# Antibody Fv variants against an Impact N-terminal domain

The binder covers a patch of helices and adjoining loops on an Impact N-terminal domain-containing protein from the Terrabacteria group. All structures are computed, and the effect of each change is inferred from prediction rather than measured.

Target: MKLLNTYTLEVKKSKFICYYYEVNTVEEVKNIIESLKKEHKKARHIPYAYKIDQIIKKSDDKEPSGTSGMPILNIIEKNNLNHVLIAVVRYFGGIKLGAGGLIRAYGNAAKEGIKVN

Starting Fv: VH: EVQLQESGPSLVKPSQTLSLTCSVTGDSVRRNLWSWIRKFPGNKLEYMGYIMSDDQTGYHPSLKSRISITRDTSKNQYYLQLNSVTTEDTATYYCASFNKDVWGAGTTVTVSS VL: DIVLTQSPATLSVTPGDSVSLSCRASQSIDSYLHWYQQKSHESPRLLIKYASTSVSGIPSRFSGSGSGTDFTLSINSVETEDFGMYFCQQTHSDPFTFGGGTKLEIK

Backbone model:
């Protein structure tokens, strides 16, 4: 596994931290997600998506269904990425974003996060 | 196996408040995003609004002064109130879960004297 | 509000024809566009999500394409059960909105 990029997006004081990894196995994905939970103990949500050949999975991690995991997975699929994990750590900033705001924030964080130099 | 069922009056008089209930089974209204959508005569759909975590709501601007979406987690229900109805509010009303493609069967409400 | 314009309003075809339904957004909605089918006396059914992503249980003759402002639902070899209303919906910005619909009917 290899961290390819990080990107931080701030929207209405909420912080969305994208972690873009190269991964080869589902076990690597599980280890990365557990590590992010330990590093970001106060974050309430770490939605993610990954694709490893035919294995495709997403998680909203208690965000409203469809507002985070699917926007992230859409970035993976639209860019034909493979052997990748995109995870976005959210810190709530005190101002609610609405459903459209969540969809855009997670999608944009992932979209910018995959831009590797 | 999430299921949604609308209930409420089929006839409401102009200027009254339309009140509908969506009963949810197989999931909790405490989580996720829960919607109200209506279909007018002539097959036009309108996304009326939603309620999601922390009771945050989002409403269609044309309804913002008249609409309220609330929930009762102990009954696992969420509700639509539409104040000051007119005949233009005659429609089939659906409750739906966002992005799970689960809709209630719909309930037709006629606004008439 | 983001306005979704569907065309044509009505499309008359013979079973076996292949057709394309258009949805155009008043501003870019990236790929946050979804397609629904609604038959008489039924609730809407999701066909395609995020412009082109297939939905489990939907026949493969349904496909979607496009991004930004121009979107297409394609039906390869229309079957008799496909006649009904088709709606696009955007979930890019609040308020979420539907297009005006395309009626697919038998010629």
């Amino acid at each position: 596994m290899k961290l390819l990029n990080t990107y931080t997006l701030e929207v209405k004081k909420s912080k969305f931290i994208c972690y873009y990894y190269e991964v080869n196995t589902v076990e690597e994905v599980k280890n990365i997600i557990e590590s992010l939970k330990k590093e970001h103990k106060k974050a309430r949500h770490i939605p993610y998506a990954y694709k490893i050949d035919q294995i495709i999975k997403k998680s909203d991690d208690k965000e409203p269904s469809g507002t985070s995991g699917m926007p992230i997975l859409n970035i993976i699929e639209k860019n034909n990425l493979n052997h990748v994990l995109i995870a976005v750590v959210r810190y709530f900033g005190g101002i609610k974003l609405g459903a459209g705001g969540l969809i855009r924030a997670y999608g944009n964080a992932a979209k910018e996060g995959i831009k590797v130099n | 196996e999430v299921q949604l069922q609308e209930s409420g009056p089929s006839l409401v008089k102009p200027s009254q408040t339309l009140s509908l209930t969506c009963s949810v089974t197989g999931d909790s209204v405490r989580r996720n995003l829960w919607s109200w959508i209506r279909k007018f005569p002539g097959n036009k759909l309108e996304y009326m609004g939603y309620i999601m975590s922390d009771d945050q709501t989002g409403y269609h601007p044309s309804l913002k002064s008249r609409i309220s979406i609330t929930r009762d987690t102990s009954k696992n229900q969420y509700y639509l109130q539409l104040n000051s109805v007119t005949t233009e509010d005659t429609a089939t009303y659906y409750c739906a879960s966002f992005n799970k493609d689960v809709w209630g069967a719909g309930t037709t409400v006629t606004v008439s004297s | 509000d983001i306005v979704l314009t569907q065309s044509p309003a009505t499309l008359s075809v013979t079973p076996g024809d292949s057709v394309s339904l258009s949805c155009r957004a008043s501003q870019s909605i990236d790929s946050y566009l979804h397609w629904y089918q609604q038959k008489s006396h039924e609730s809407p059914r999701l066909l395609i999500k995020y412009a082109s992503t297939s939905v489990s249980g939907i026949p493969s003759r349904f496909s979607g394409s496009g991004s930004g402002t121009d979107f297409t639902l394609s039906i390869n070899s229309v079957e008799t059960e496909d006649f009904g209303m088709y709606f696009c919906q955007q979930t890019h910005s609040d308020p979420f909105t539907f297009g005006g619909g395309t009626k697919l009917e038998i010629k």

Numbering is sequential along each chain. Binder residues are marked heavy or light, and unmarked residues belong to the target. Each variant is built on and compared with the running best, initially the starting Fv.

## Heavy asparagine 99 to tryptophan, light aspartate 94 to asparagine

This variant is expected to be a weaker binder and is set aside. In CDR-H3, heavy Trp99 shifts a hydrogen bond from the Gly66 backbone to that of Ser65. It packs against Gly66 and Ile103, apparently displacing heavy Phe98. In CDR-L3, light Asn94 loses the aspartate's bond to the Gly100 backbone.

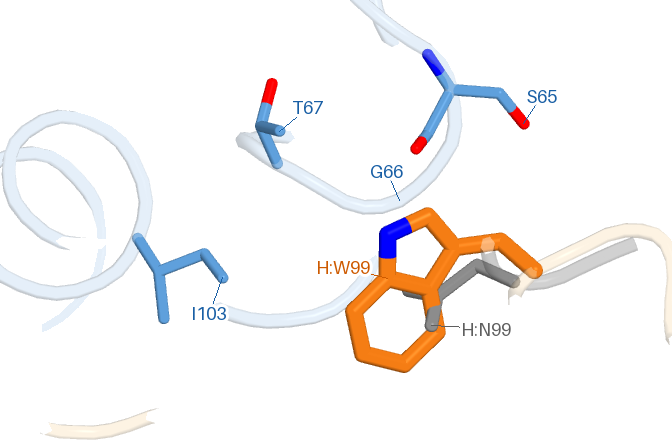
Heavy asparagine 99 to tryptophan near Ser65, Gly66 and Ile103, with the old side chain gray, the new one orange and target residues blue. Each close-up shows one of several predicted models, with close polar atoms joined by dashes; some don't hold up in repeat predictions, and the text doesn't count them.

## Heavy arginine 31 to isoleucine, heavy serine 53 to asparagine

The modelled interface improves greatly, and both changes are carried forward. In CDR-H2, heavy Ser53 only grazed Pro64, whereas the longer asparagine packs against it and hydrogen-bonds to the Lys62 backbone, plausibly anchoring this loop. Heavy position 31, in CDR-H1, makes no steady contact before or after. The light Tyr50 backbone and light Thr53 also gain bonds to Lys78.

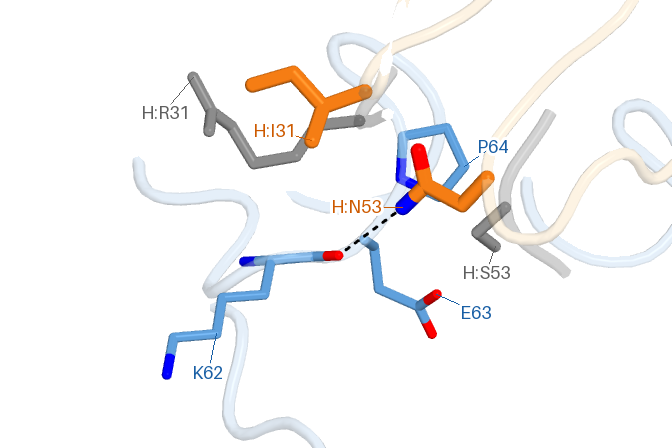
Heavy serine 53 to asparagine and arginine 31 to isoleucine, with Lys62, Glu63 and Pro64.

## Heavy tyrosine 50 to glutamine, light serine 31 to glutamate

These changes are predicted to diminish binding and are dropped. Heavy Tyr50, in CDR-H2, packed on Ala99 and hydrogen-bonded to its backbone, but glutamine hardly reaches it. In CDR-L1, light Glu31 trades a bond to Asn74 for a salt bridge with Lys111, which may not offset the lost ring.

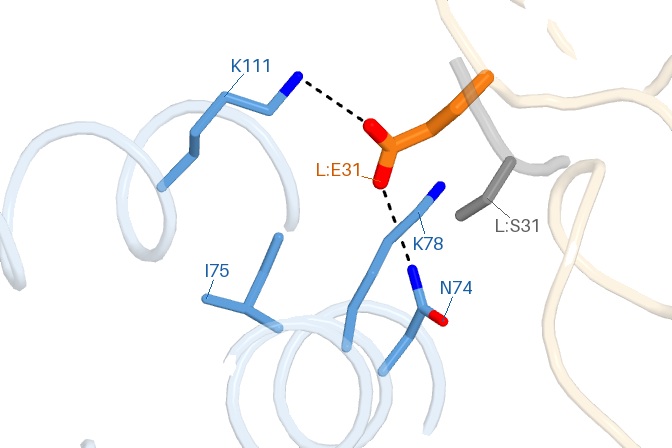
Light serine 31 to glutamate, with Asn74, Lys78 and Lys111.

## Light serine 52 to leucine, light aspartate 94 to leucine

The pair underperforms badly in silico and is discarded. Light Leu94 cannot accept a hydrogen bond and loses the link to the Gly100 backbone. In CDR-L2, light position 52 goes from brushing Lys78 to brushing Asn74, while light Tyr50 and light Thr53 lose their bonds to Lys78.

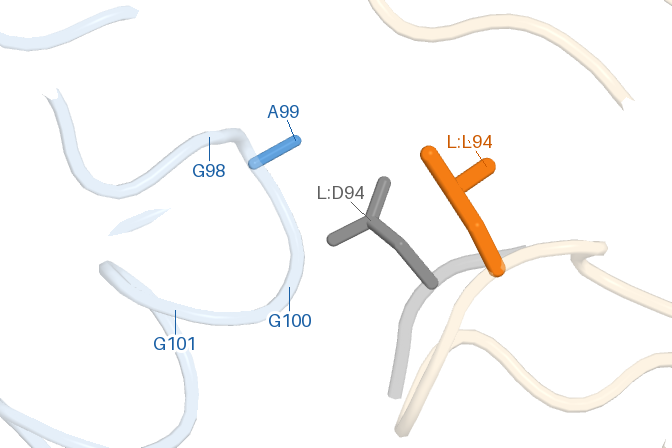
Light aspartate 94 to leucine, with Gly98, Ala99, Gly100 and Gly101.

## Light tyrosine 50 to threonine, light histidine 92 to aspartate

Predicted binding is weaker, so the running best stands. In CDR-L2, the smaller light Thr50 keeps Asn74 but loses the packing on Met70 and the backbone bond to Lys78. In CDR-L3, light Asp92 replaces a backbone bond to Arg104 with a salt bridge, which seems insufficient compensation.

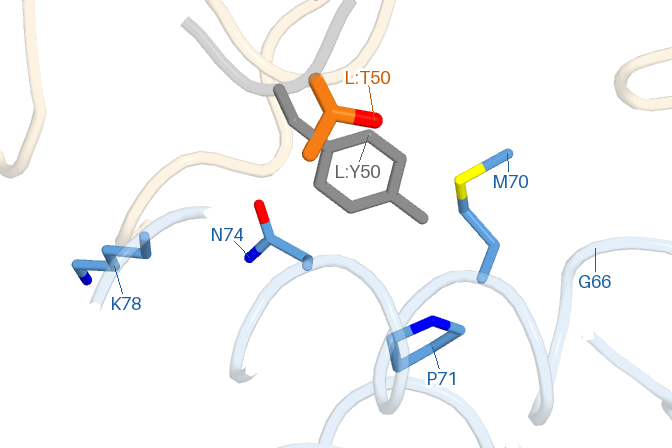
Light tyrosine 50 to threonine, with Met70, Asn74 and Lys78.

## Heavy phenylalanine 98 to glutamine, light phenylalanine 96 to glutamine

A much weaker binder is expected, and neither change is kept. Heavy Phe98 lay against Gly66 and Ile103, and light Phe96, in CDR-L3, against Ala99 and Gly100. Polar amides probably suit these surfaces poorly, but the complex is too uncertain to assign new contacts.

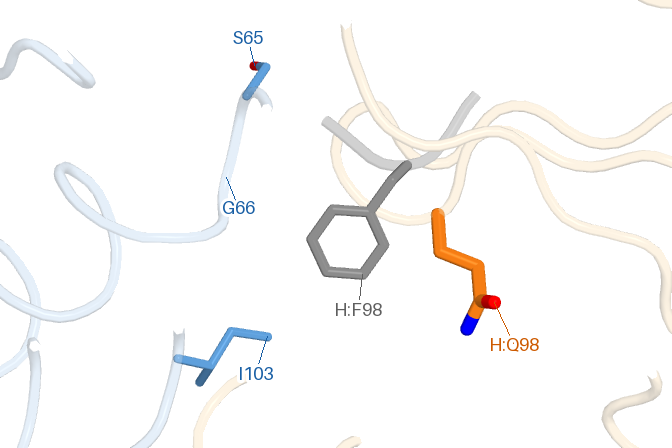
Heavy phenylalanine 98 to glutamine, with Ser65, Gly66 and Ile103.

## Heavy tyrosine 50 to lysine, light threonine 53 to alanine

The modelled interface deteriorates sharply, and the variant is dropped. Lysine puts a charge where the heavy Tyr50 ring covered Ala99, and alanine removes the CDR-L2 hydroxyl that bonded to Lys78. No reliable binding arrangement emerges, so either explanation is tentative.

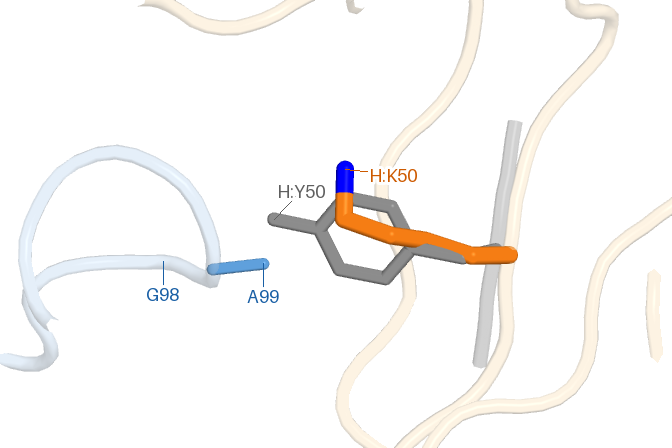
Heavy tyrosine 50 to lysine, with Gly98 and Ala99.

## Heavy tyrosine 50 to phenylalanine, light serine 52 to tyrosine

This variant is predicted to bind far more weakly and is not retained. Heavy Phe50 still packs on Ala99 but lacks the hydroxyl for its backbone. Light Tyr52 reaches the Lys78 backbone, yet neighbouring light-chain bonds to Asn74 and Lys78 disappear. The damage may therefore come from either chain.

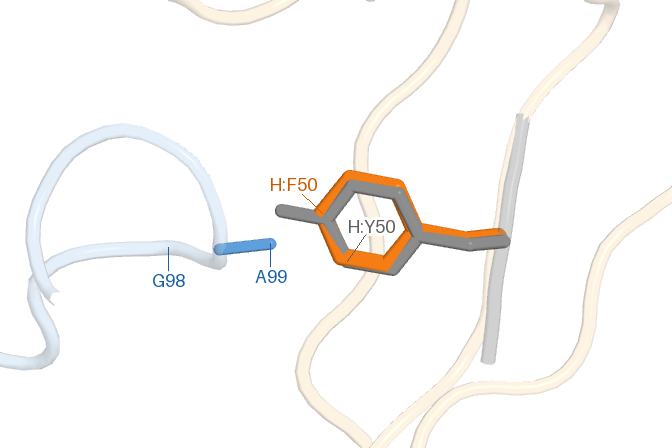
Heavy tyrosine 50 to phenylalanine, with Gly98 and Ala99.

## Heavy phenylalanine 98 to valine, light lysine 49 to tryptophan

Predicted binding is essentially unchanged, and the running best stays. Heavy Val98 gives up the ring's contacts with Gly66 and Ile103, while light Trp49, in the framework, packs on Met70 as lysine did. New contacts from heavy Asn99 and heavy Lys100 to Ser65, and from light Tyr50 to Pro71, may compensate.

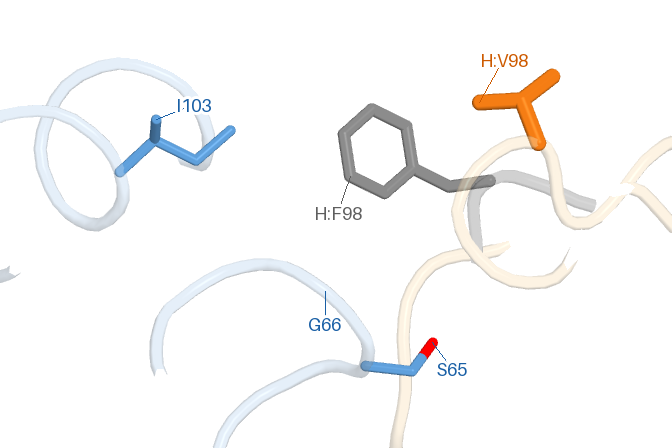
Heavy phenylalanine 98 to valine, with Ser65, Gly66 and Ile103.

## Light serine 31 to aspartate, light serine 54 to leucine

Together these changes are predicted to boost binding, and they enter the running best. Light Asp31 keeps the bond to Asn74 and adds a salt bridge with Lys78, suggesting a better reach than the earlier glutamate. Light position 54, in CDR-L2, has no steady contact in either form. The gain comes despite losing the light Thr53 bond to Lys78.

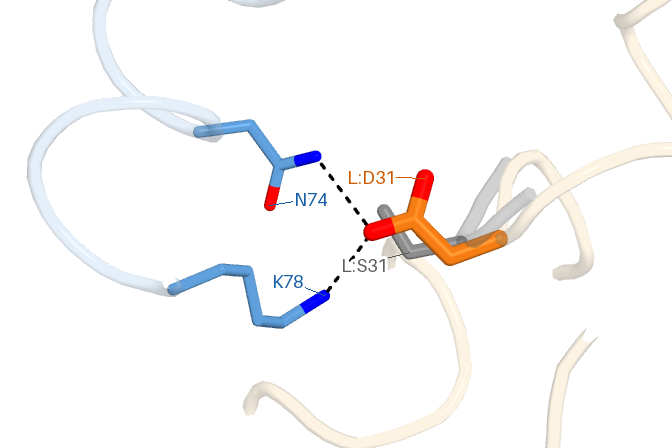
Light serine 31 to aspartate, with Asn74 and Lys78.

## Heavy asparagine 32 to glycine, heavy asparagine 99 to glycine

The variant outperforms in silico and becomes the running best. Heavy Asn32, in CDR-H1, bonded to Ser65, and heavy Asn99 packed on Ser65 and Gly66. The glycines only skim this loop but may let the Fv settle closer, since heavy Ile31, heavy Leu33 and heavy Met52 gain packing on Lys62, Ala99 and Leu102, respectively.

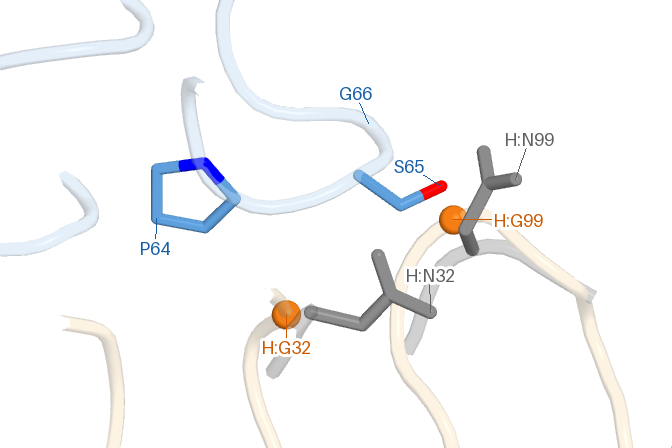
Heavy asparagines 99 and 32 to glycine, with Pro64, Ser65 and Gly66.

## Heavy aspartate 54 to glycine, light threonine 91 to isoleucine

The modelled interface holds level, and the changes are not adopted. In CDR-H2, heavy Gly54 forfeits a salt bridge with Arg44 and merely brushes Lys96. In CDR-L3, light Ile91 turns a marginal contact with Ile103 into hydrophobic packing, possibly balancing that loss.

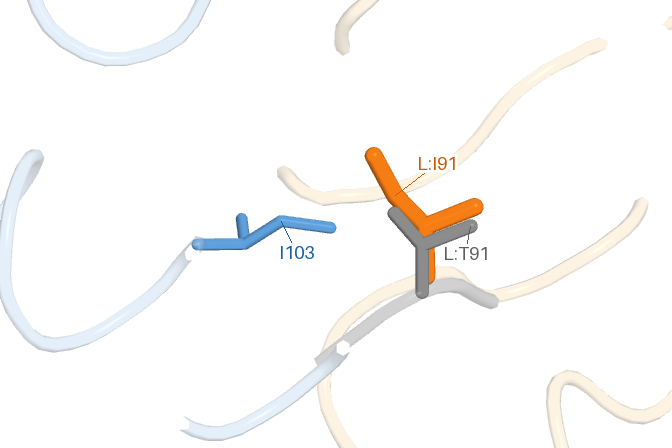
Light threonine 91 to isoleucine, with Ile103.

## Heavy tyrosine 50 to leucine, light serine 52 to arginine

Binding is predicted to weaken, leaving the running best in place. Heavy Leu50 scarcely meets Ala99, and packing on Leu102 and Gly100 is lost nearby, suggesting that hydrophobicity alone cannot replace the ring. Light Arg52 only grazes Lys78, as serine did, and the light Tyr50 backbone loses its bond there.

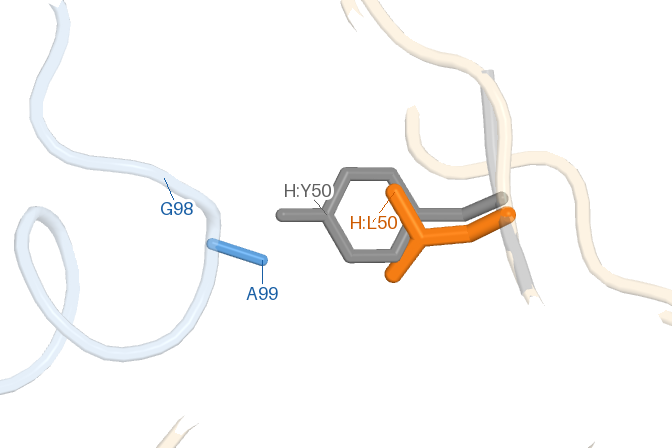
Heavy tyrosine 50 to leucine, with Gly98 and Ala99.

## Light tyrosine 32 to leucine, light tyrosine 50 to proline

This combination underperforms in silico and is set aside. In CDR-L1, light Leu32 keeps Ile103 but loses Arg104. Light Pro50 gives up Met70 and Lys78 and hardly contacts Asn74, probably leaving that helix poorly covered.

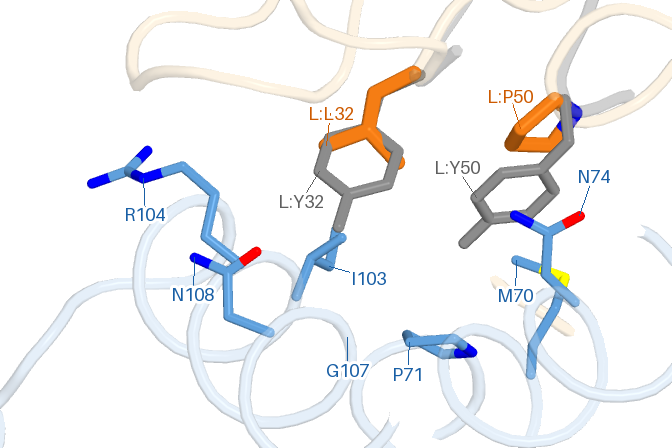
Light tyrosine 50 to proline and tyrosine 32 to leucine, with Met70, Asn74, Ile103 and Arg104.

## Heavy tyrosine 50 to tryptophan, light tyrosine 32 to leucine

The expected binding is about the same, so the running best remains. Heavy Trp50 loses the bond to the Ala99 backbone but spreads over Gly98 and Ala99, perhaps substituting packing for it. Light Leu32 again retains only Ile103, and its apparent tolerance here points to proline as the previous variant's likelier problem.

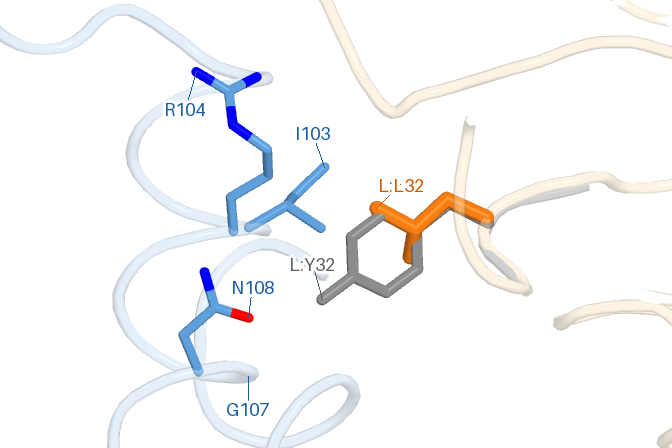
Light tyrosine 32 to leucine, with Ile103 and Arg104.

## Heavy leucine 33 to histidine, heavy asparagine 53 to aspartate

Much weaker binding is predicted, and both changes are dropped. In CDR-H1, the more polar heavy His33 loses firm packing on Ala99. Heavy Asp53 loosens from Pro64 and loses the bond to the Lys62 backbone, presumably because it cannot donate one, and its charge lies near Glu63.

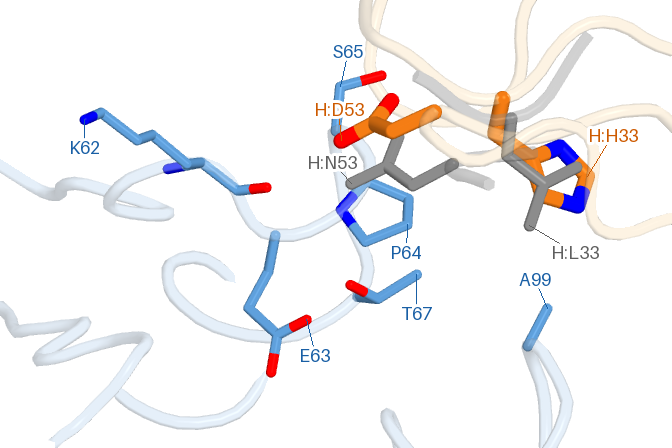
Heavy asparagine 53 to aspartate and leucine 33 to histidine, with Lys62, Glu63, Pro64 and Ala99.

## What the predictions favor

The best design carries heavy Ile31, Gly32, Asn53 and Gly99 with light Asp31 and Leu54. Its interface is modelled confidently, and it is predicted to bind far more tightly than the starting Fv.

Final Fv: VH: EVQLQESGPSLVKPSQTLSLTCSVTGDSVRIGLWSWIRKFPGNKLEYMGYIMNDDQTGYHPSLKSRISITRDTSKNQYYLQLNSVTTEDTATYYCASFGKDVWGAGTTVTVSS VL: DIVLTQSPATLSVTPGDSVSLSCRASQSIDDYLHWYQQKSHESPRLLIKYASTLVSGIPSRFSGSGSGTDFTLSINSVETEDFGMYFCQQTHSDPFTFGGGTKLEIK

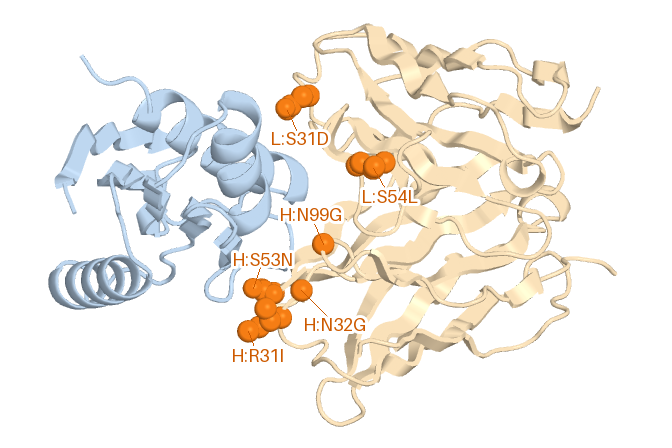
The final complex, with the target pale blue, the binder pale orange and side chains that differ from the start as orange spheres.

Because the changes came in pairs, individual preferences remain inferences. Around Gly98, Ala99 and Gly100, the predictions favor tyrosine or tryptophan at heavy 50, nonpolar packing from heavy Leu33, heavy Met52 and light Phe96, and a carboxylate at light 94. The loop from Lys62 to Gly66 appears to want a neutral hydrogen-bond donor at heavy 53 and little bulk at heavy 32 and 99. The helix bearing Met70, Asn74 and Lys78 suits a tyrosine at light 50 and a short acidic side chain at light 31.

Heavy 54 and 98 and light 32, 49 and 91 seem more forgiving. The predictions argue against enlarging light Ser52, shrinking light Tyr50, placing an acid at heavy 53, or replacing the nonpolar cover of Ala99 with polar or charged side chains.